# Variants of a minibinder against ribonuclease VapC

The target is the bacterial ribonuclease VapC.

Target sequence: MNVFVDTSAILAVLDAGDTNHAQAKAFWEKTVGAGEGLVCHNYILVETSAVILRRLGVEAVRVFEHDIVPVLRLVWVTSEVHESAASAHLLASRRTLSLVDCASFEIMRRIGIRSAFAFDRHFQEYGHELLPG

Starting binder sequence: MSNKEIAKELKERLEEIFKEFEENKDPNDEDDLNEYFEKQRLAIKEILAGKGVRGTPFIRKDEDGIMVFEYPASGGLKAEVSAYSVKVEAE

In silico complex, binder last:
């Protein structure tokens, strides 16, 4: 089973100060141990790296890049996906809904993933199953 | 090899790296910190991979705001690394 992984989930796994850490850590360990696919795209990597650098420093970015990213299956955002995501982003016109979110929804649709490992309620609002729940 | 034996090997190696850092490096120098944490990360991965034990690292801050990198593994084994201490536990 493949599950889409959002920035909020990666931050929760990496940062023990996150209120969702225990829940995220348990889900991550179960999913990796079962050999299930953890999927994201390169905009998530850019967003996550930037947040980690700002909050935790470059040493934490090294852990992210070397110990977390290799576990993820990376989907590259194509020009077609970007164009669709940008159109959806501007049409929605919501300050709290980012281009990254819209790219995530478009990729999930294109590759047939309905479940998201996330702590961002936008995934549920847009019809996706939030995991761990 | 038991988790206690793995923990002993890991502790000895991490303490050796820490002692070298404590004696020869500056915990306020970003390059020294990066080198130290990378040495510790690699040592942990080598020892845990060789035993078939895995953990996903994470980061916390202690009561003094010091960043601690945690490397949990199966069976209650974990390593904790900061600029000022190392700790290895097994259950």
């Amino acid at each position: 089973m493949n599950v889409f992984v959002d920035t909020s989930a990666i931050l929760a796994v990496l940062d023990a100060g996150d209120t969702n850490h225990a829940q995220a850590k348990a889900f991550w360990e179960k999913t990796v141990g079962a050999g299930e696919g953890l999927v994201c795209h390169n905009y998530i990597l850019v967003e996550t790296s930037a947040v980690i650098l700002r909050r935790l420093g470059v040493e934490a970015v090294r852990v992210f890049e070397h110990d977390i990213v290799p576990v993820l299956r990376l989907v590259w955002v194509t020009s077609e996906v970007h164009e669709s995501a940008a159109s959806a982003h501007l049409l929605a016109s919501r300050r709290t809904l980012s281009l990254v979110d819209c790219a995530s929804f478009e990729i999930m649709r294109r590759i047939g993933i309905r479940s998201a490992f996330a702590f961002d309620r936008h995934f549920q609002e847009y019809g996706h199953e939030l995991l761990p729940g | 090899m038991s988790n206690k034996e793995i923990a002993k090997e890991l502790k000895e190696r991490l303490e050796e790296i820490f002692k070298e850092f404590e004696e020869n490096k500056d915990p306020n120098d970003e390059d020294d910190l990066n080198e130290y944490f990378e040495k510790q990360r690699l040592a942990i991965k080598e020892i845990l991979a060789g035993k078939g034990v895995r953990g996903t690292p994470f980061i916390r801050k202690d009561e003094d705001g010091i960043m601690v990198f945690e490397y949990p593994a199966s069976g209650g084994l974990k390593a904790e690394v900061s600029a000022y201490s190392v700790k290895v536990e097994a259950e």

All structures and binding effects described here are computed predictions, not experimental measurements.

## 1. T56F and P57W

Both mutations lie in binder strand 1, where T56 rests against and hydrogen-bonds to target W28, and P57 contacts target V63 and D67. The pair is expected to weaken binding, so the starting design remains the incumbent, the best design so far. The mutant cannot be placed reliably on the target. Two large rings may crowd a surface suited to compact residues, though their effects cannot be separated.

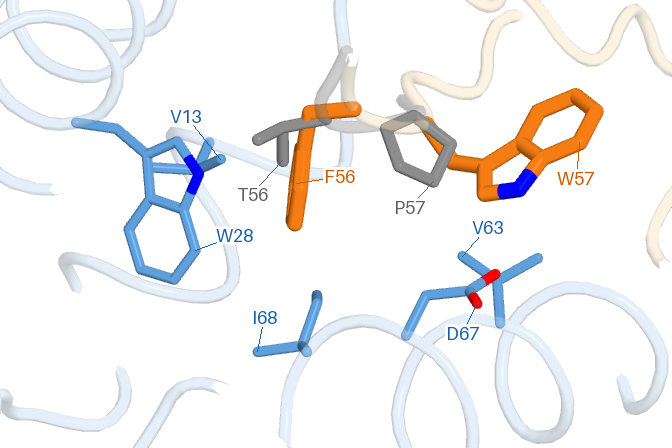
Binder T56F and P57W near target W28, V63 and D67, with old side chains in gray, new ones in orange and target residues in blue. In every panel, a dashed line is a polar contact in that particular model; some don't hold up in repeat predictions, and the text doesn't count them.

## 2. K61S

Binder K61, in strand 1, makes no persistent contact with the target. Under K61S, predicted binding is worse, and lysine is retained. The modelled pose is uncertain, and the contacts do not explain the loss.

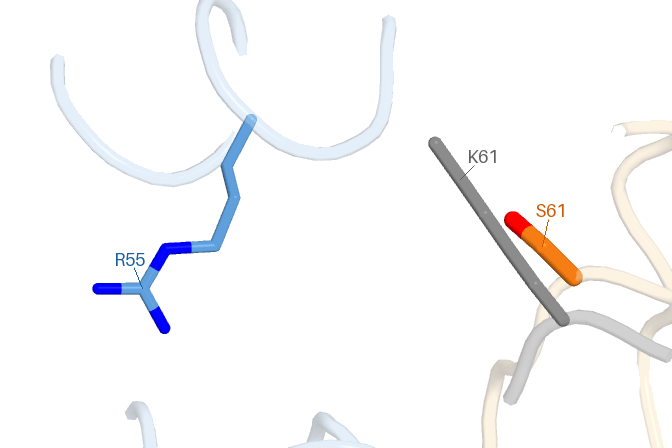
Binder K61S with target R55.

## 3. R60G and Y71I

Binder R60 in strand 1 grazes target A16, and binder Y71 in strand 2 grazes target V63. Upon R60G and Y71I, the complex is predicted to form less readily, and neither is kept. No dependable pose emerges. Since both contacts are marginal, the cost may lie within the binder, where glycine could loosen a strand.

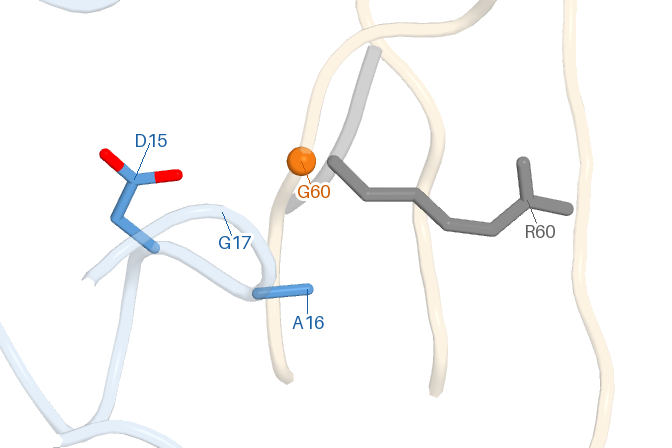
Binder R60G near target D15, A16 and G17.

## 4. P72H

Binder P72, in strand 2, only brushes target K25. P72H is expected to strengthen binding, and this mutant becomes the incumbent.

H72 lies against target K25 and hydrogen-bonds to it. An uncharged imidazole can accept a hydrogen bond from lysine, as the proline side chain cannot, which plausibly explains the gain. Elsewhere, binder R41 gains packing with target D67, binder K45 bonds to the backbone of target H66, and binder R54 meets target V32. Binder T56 loses its hydrogen bond to target W28, while binder M67 and F69 lose packing with target L56 and A60, respectively.

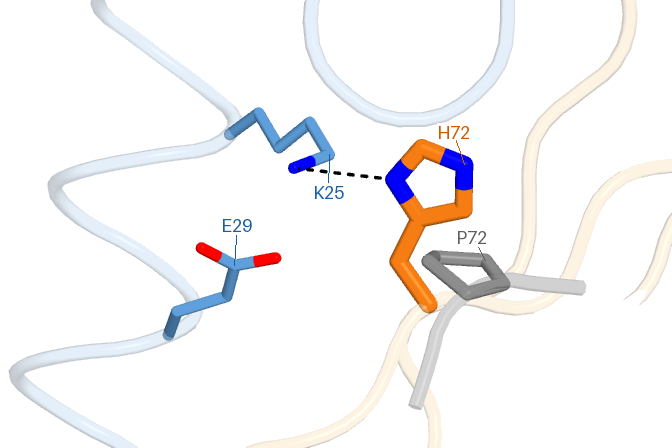
Binder P72H near target K25 and E29.

## 5. R54I and I59S

Binder loop residue R54 contacts target V32. Binder I59, in strand 1, forms backbone hydrogen bonds with target L14 and A16 and nestles against target L14, L56 and A60. Under R54I and I59S, predicted binding is far worse, and the incumbent stands. The mutant has no reliable placement. I59S is the likelier cause, since a small polar serine would cover this hydrophobic patch poorly, but it is not tested alone.

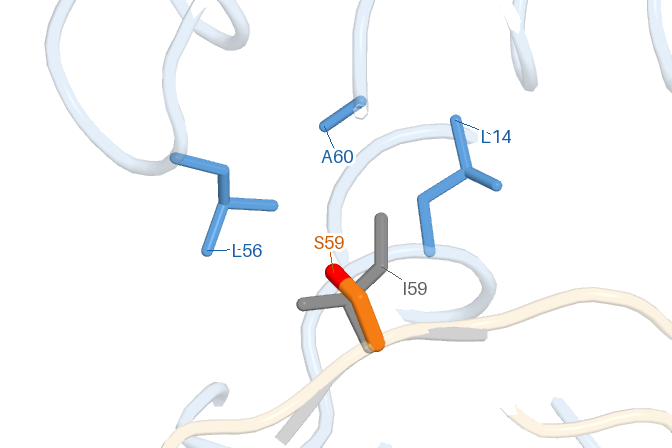
Binder I59S near target L14, L56 and A60.

## 6. R41M and F69D

Binder R41, in helix 2, lies against target V63, H66 and D67, with a hydrogen bond to H66 and a salt bridge to D67. Binder F69, in strand 2, covers target E59 and V63. Upon R41M and F69D, the complex is predicted to form far less readily, and both are dropped. New contacts cannot be assigned. Methionine cannot form the salt bridge, and aspartate would put a negative charge near target E59, so either could contribute.

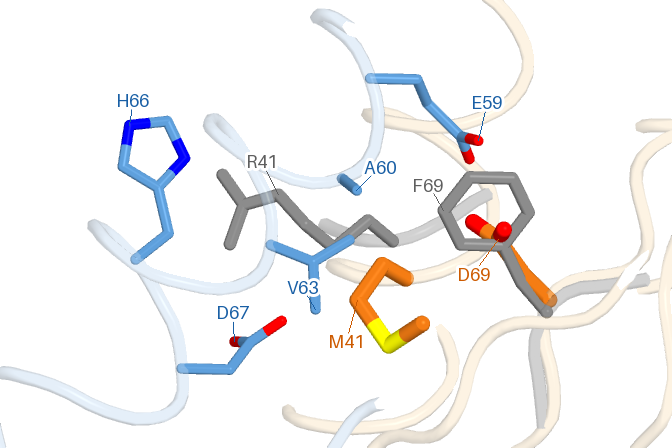
Binder R41M and F69D near target E59, V63, H66 and D67.

## 7. K45S, F58Y and M67L

Binder K45, in helix 2, bonds to the backbone of target H66 and forms a salt bridge with target D67. Binder F58, in strand 1, sits among target L14, A16, H21 and K25, and binder M67, in strand 2, skims target L56. Together the mutations are expected to weaken binding, and none is kept.

S45 has no lasting target contact, and L67 remains marginal. Y58 keeps target H21 and K25, exchanges L14 and A16 for V13, and hydrogen-bonds to E29. The loss may reflect the missing lysine interactions, a ring displaced by its hydroxyl, or both.

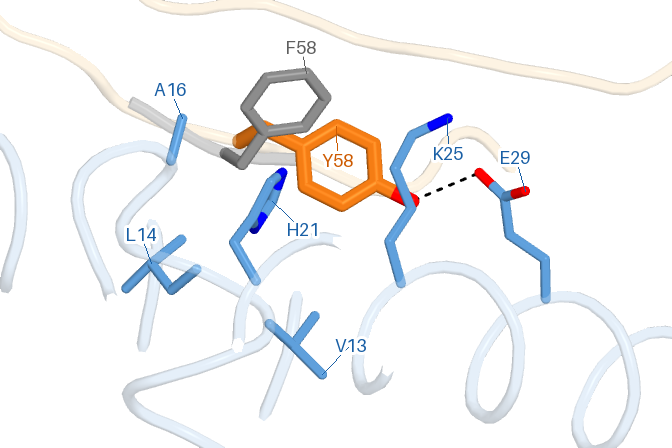
Binder F58Y near target V13, L14, A16, H21, K25 and E29.

## 8. R41N, F58Y and F69D

Binder R41 engages target V63, H66 and D67, binder F58 occupies the site around target L14 and H21, and binder F69 meets target E59 and V63. Under these three mutations, predicted binding is far worse, and the incumbent is unchanged. The pose is unresolved. F69D is shared with mutant 6 and is a reasonable suspect, but both mutants also remove R41, whose reach and charge asparagine lacks.

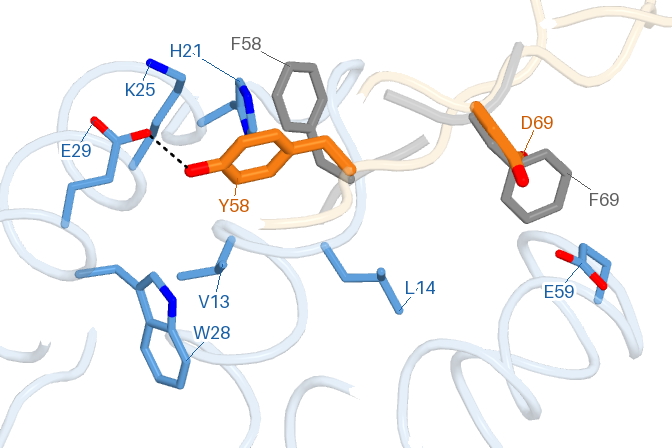
Binder F58Y and F69D with target L14, H21, K25, E29 and E59.

## 9. F37S, R54A and F58E

Binder F37, in helix 2, leans on target E59, binder R54 on target V32, and binder F58 on target L14, A16, H21 and K25. Upon F37S, R54A and F58E, the complex is predicted to form far less readily, and all are discarded. No trustworthy pose is obtained. A carboxylate in the partly hydrophobic F58 site is probably costly, although shortening the other two side chains may also matter.

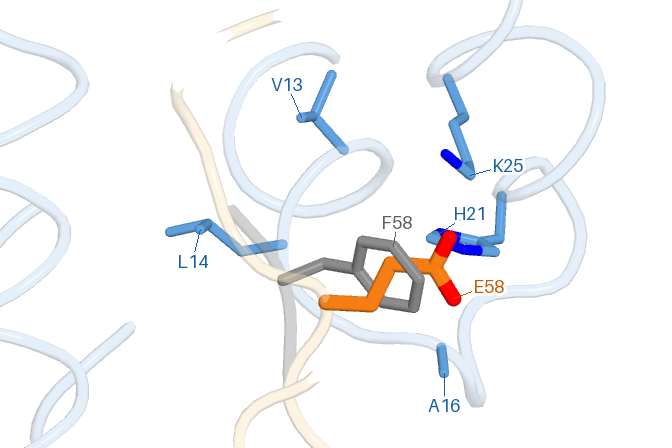
Binder F58E near target L14, A16, H21 and K25.

## 10. E9K, N34D and V81I

Binder N34, in helix 2, contacts target E59, whereas binder E9 in helix 1 and V81 in strand 3 have no consistent target partner. The mutations are expected to leave binding about the same, so the incumbent stays. D34 forms a salt bridge with target R62 but lies near the like charge of target E59, and the two effects may cancel. Binder Y71 also gains contact with target D67.

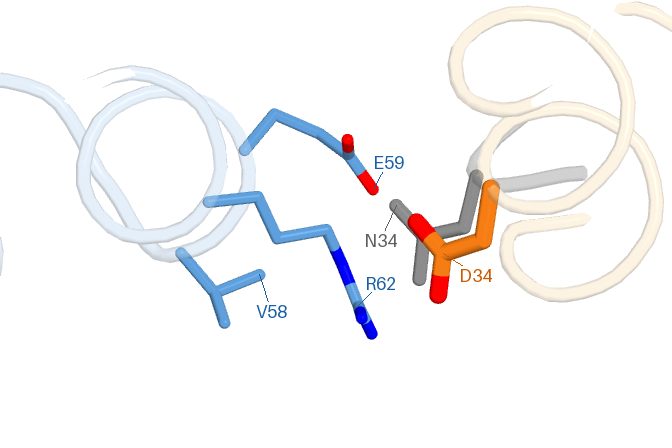
Binder N34D near target V58, E59 and R62.

## 11. I59K

Binder I59 pairs its backbone with target L14 and A16 and fits against target L14, L56 and A60. Under I59K, predicted binding is far worse, and isoleucine is retained. The mutant cannot be positioned with confidence. Burying a charge among these nonpolar residues is likely unfavorable and may also disrupt the backbone pairing, consistent with the result for the mutant containing I59S.

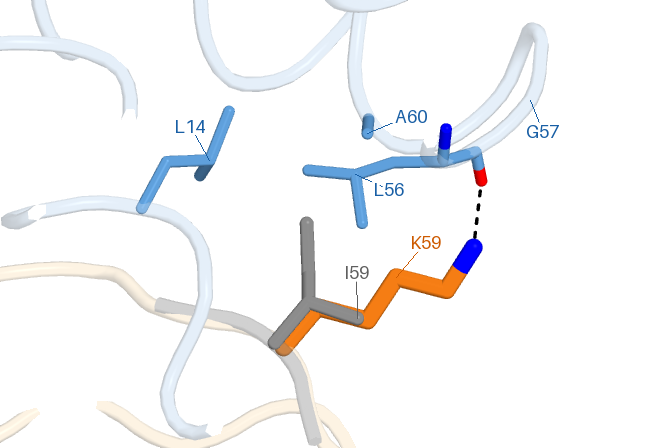
Binder I59K near target L14, L56 and A60.

## 12. K45R

Binder K45 hydrogen-bonds to the backbone of target H66 and pairs with the charge of target D67. Upon K45R, the complex is predicted to form about as readily, and lysine stays. R45 instead rests against target H66, and binder R41 loses its salt bridge to target D67. The new packing may offset the lost polar interactions, or those interactions may contribute little.

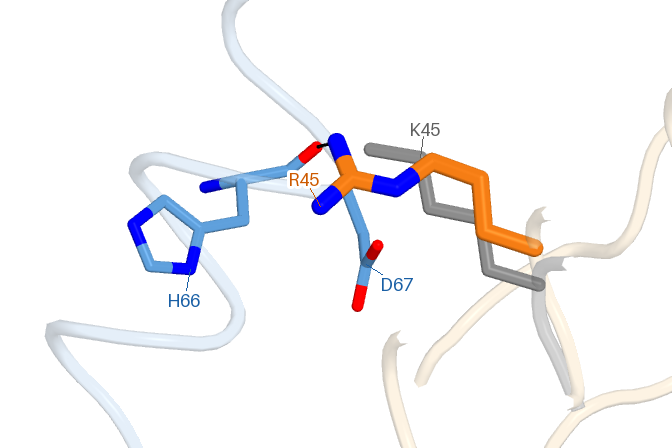
Binder K45R near target H66 and D67.

## 13. F37L and E38R

In binder helix 2, F37 contacts target E59, and E38 lightly touches target R62 and H66. The pair of mutations is expected to strengthen binding, and this mutant becomes the incumbent.

L37 makes no stable target contact. R38 forms a salt bridge with target E59 and lies against target R62 despite their like charges. Binder R41 also gains a salt bridge to target E59, giving up its hydrogen bond to H66 and its packing with H66 and D67, while binder Y71 meets target D67. Better charge pairing with E59 may explain the gain, but neither mutation is isolated.

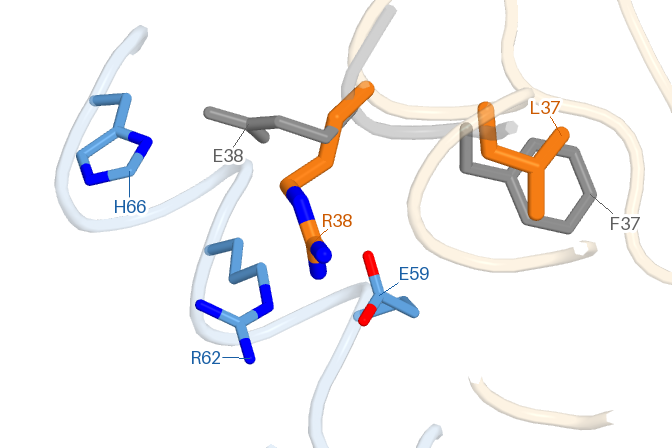
Binder E38R and F37L near target E59, R62 and H66.

## 14. L37F, R38E and G55Y

Two mutations restore the original helix 2, and the third alters a binder loop. L37 and G55 have no persistent target contacts, while R38 engages target E59 and R62. Under L37F, R38E and G55Y, predicted binding is better, and this mutant becomes the incumbent.

Y55 hydrogen-bonds to target D67, and binder F37, E38 and R41 return to their earlier contacts. Binder P57 loses packing with target D67, as does binder I59 with target L14. The sequence differs from mutant 4 only by G55Y, so the advantage over that design belongs to tyrosine, probably because it reaches a polar partner that glycine cannot.

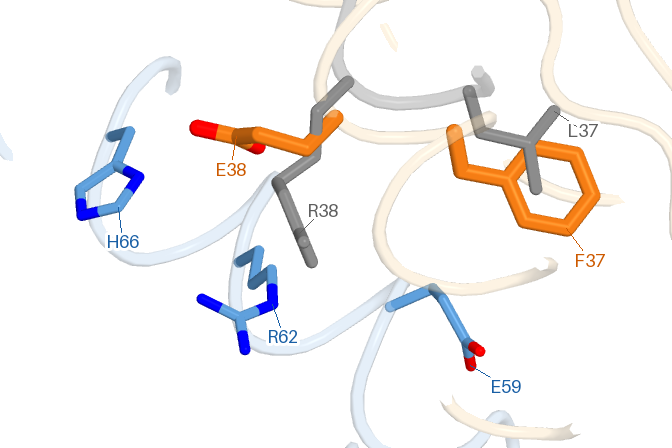
Binder R38E and L37F near target E59, R62 and H66.

## 15. F58W

Binder F58 sits among target L14, A16, H21 and K25. Upon F58W, the complex is predicted to form less readily, and phenylalanine is retained. W58 keeps all of these partners except A16. However, binder T56 loses the hydrogen bond it makes to target E29 in the incumbent, and binder H72 disengages from target K25. The larger indole appears to disturb its neighbors' interactions.

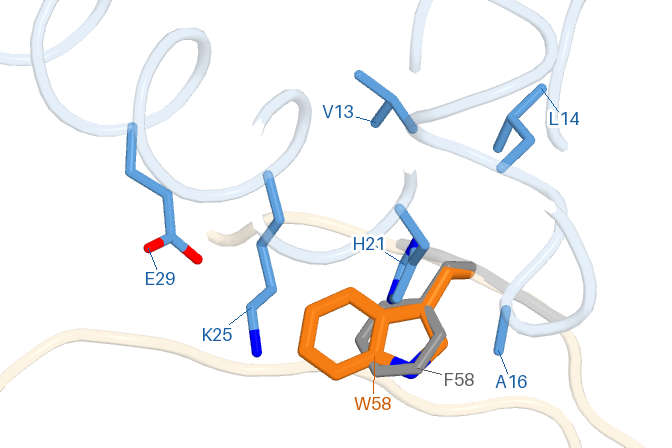
Binder F58W near target L14, A16, H21, K25 and E29.

## 16. R54L and F58L

Binder R54 now only grazes target V32 and G33, while binder F58 contacts target L14, A16, H21 and K25. The two mutations are expected to leave binding essentially unchanged, and neither is carried forward.

L54 remains peripheral, and L58 keeps only target H21 and K25. Binder I59 regains packing with target L14, while binder N34 and T56 lose packing with target E59 and E29, respectively. A smaller hydrophobic residue thus seems acceptable at position 58, perhaps because I59 compensates.

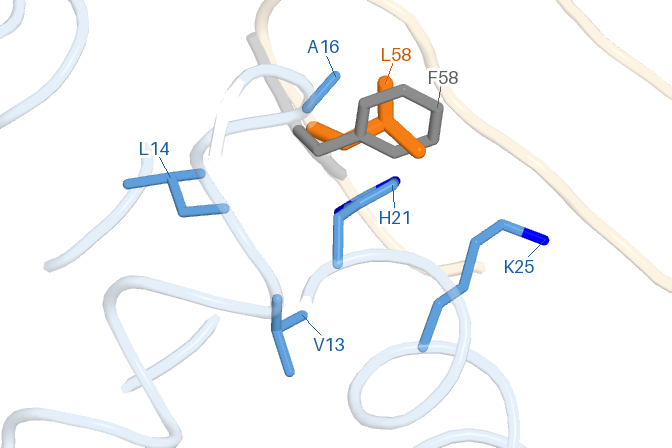
Binder F58L near target L14, A16, H21 and K25.

## 17. T56R and F69L

Binder T56 lies against target W28 and E29 and hydrogen-bonds to the latter, and binder F69 covers target E59 and V63. Under T56R and F69L, predicted binding is far worse, and the incumbent stands. The bound arrangement is uncertain. Arginine may be too bulky at position 56, as suggested for phenylalanine in mutant 1, but loss of the F69 ring could also be responsible.

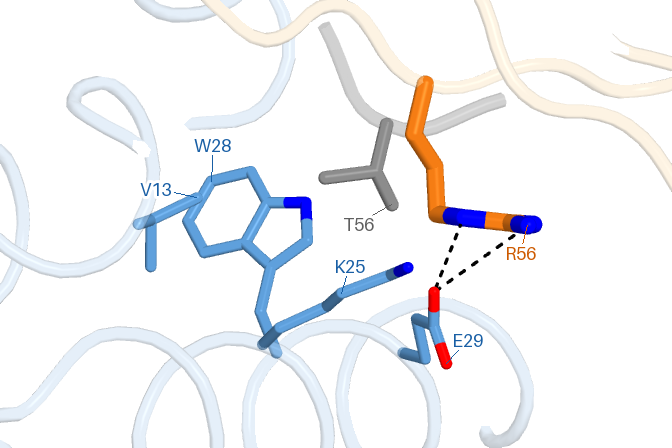
Binder T56R near target V13, K25, W28 and E29.

## Final design and target preferences

The best design in the series is mutant 14, which carries G55Y and P72H and is predicted to bind far better than the starting design, with a confidently modelled interface.

Final binder sequence: MSNKEIAKELKERLEEIFKEFEENKDPNDEDDLNEYFEKQRLAIKEILAGKGVRYTPFIRKDEDGIMVFEYHASGGLKAEVSAYSVKVEAE

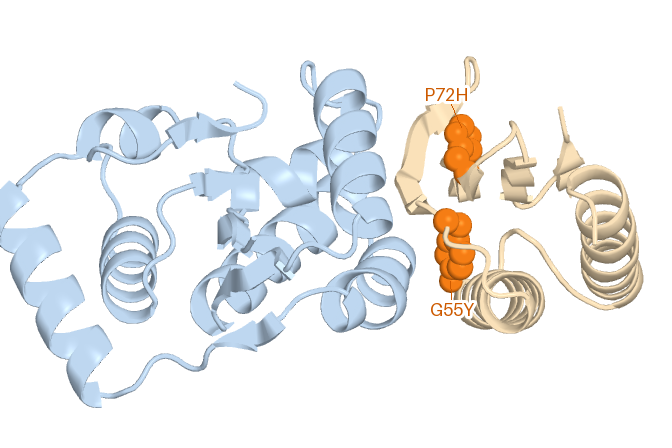
The final complex, with the target in pale blue, the binder in pale orange and side chains that differ from the start as orange spheres.

The predictions favor an interface built on binder strand 1. Position 59 pairs its backbone with target L14 and A16 and calls for a hydrophobic side chain such as isoleucine against target L56 and A60. Position 58 suits phenylalanine, and apparently leucine, beside target H21 and K25. Compact residues at binder positions 56 and 57, phenylalanine at 69 over target V63, and arginine at 41 beside target H66 and D67 also seem preferred, although that evidence comes from combined mutations.

Around this core, the predictions reward hydrogen bonds from binder H72 to target K25 and from binder Y55 to target D67. Binder positions 34, 37, 38, 45 and 54 tolerate some variation. The predictions disfavor lysine at 59, tryptophan at 58 and, for reasons the contacts do not reveal, serine at 61. With less certainty, they also argue against serine at 59, acidic residues at 58 or 69, and bulky side chains at 56 or 57.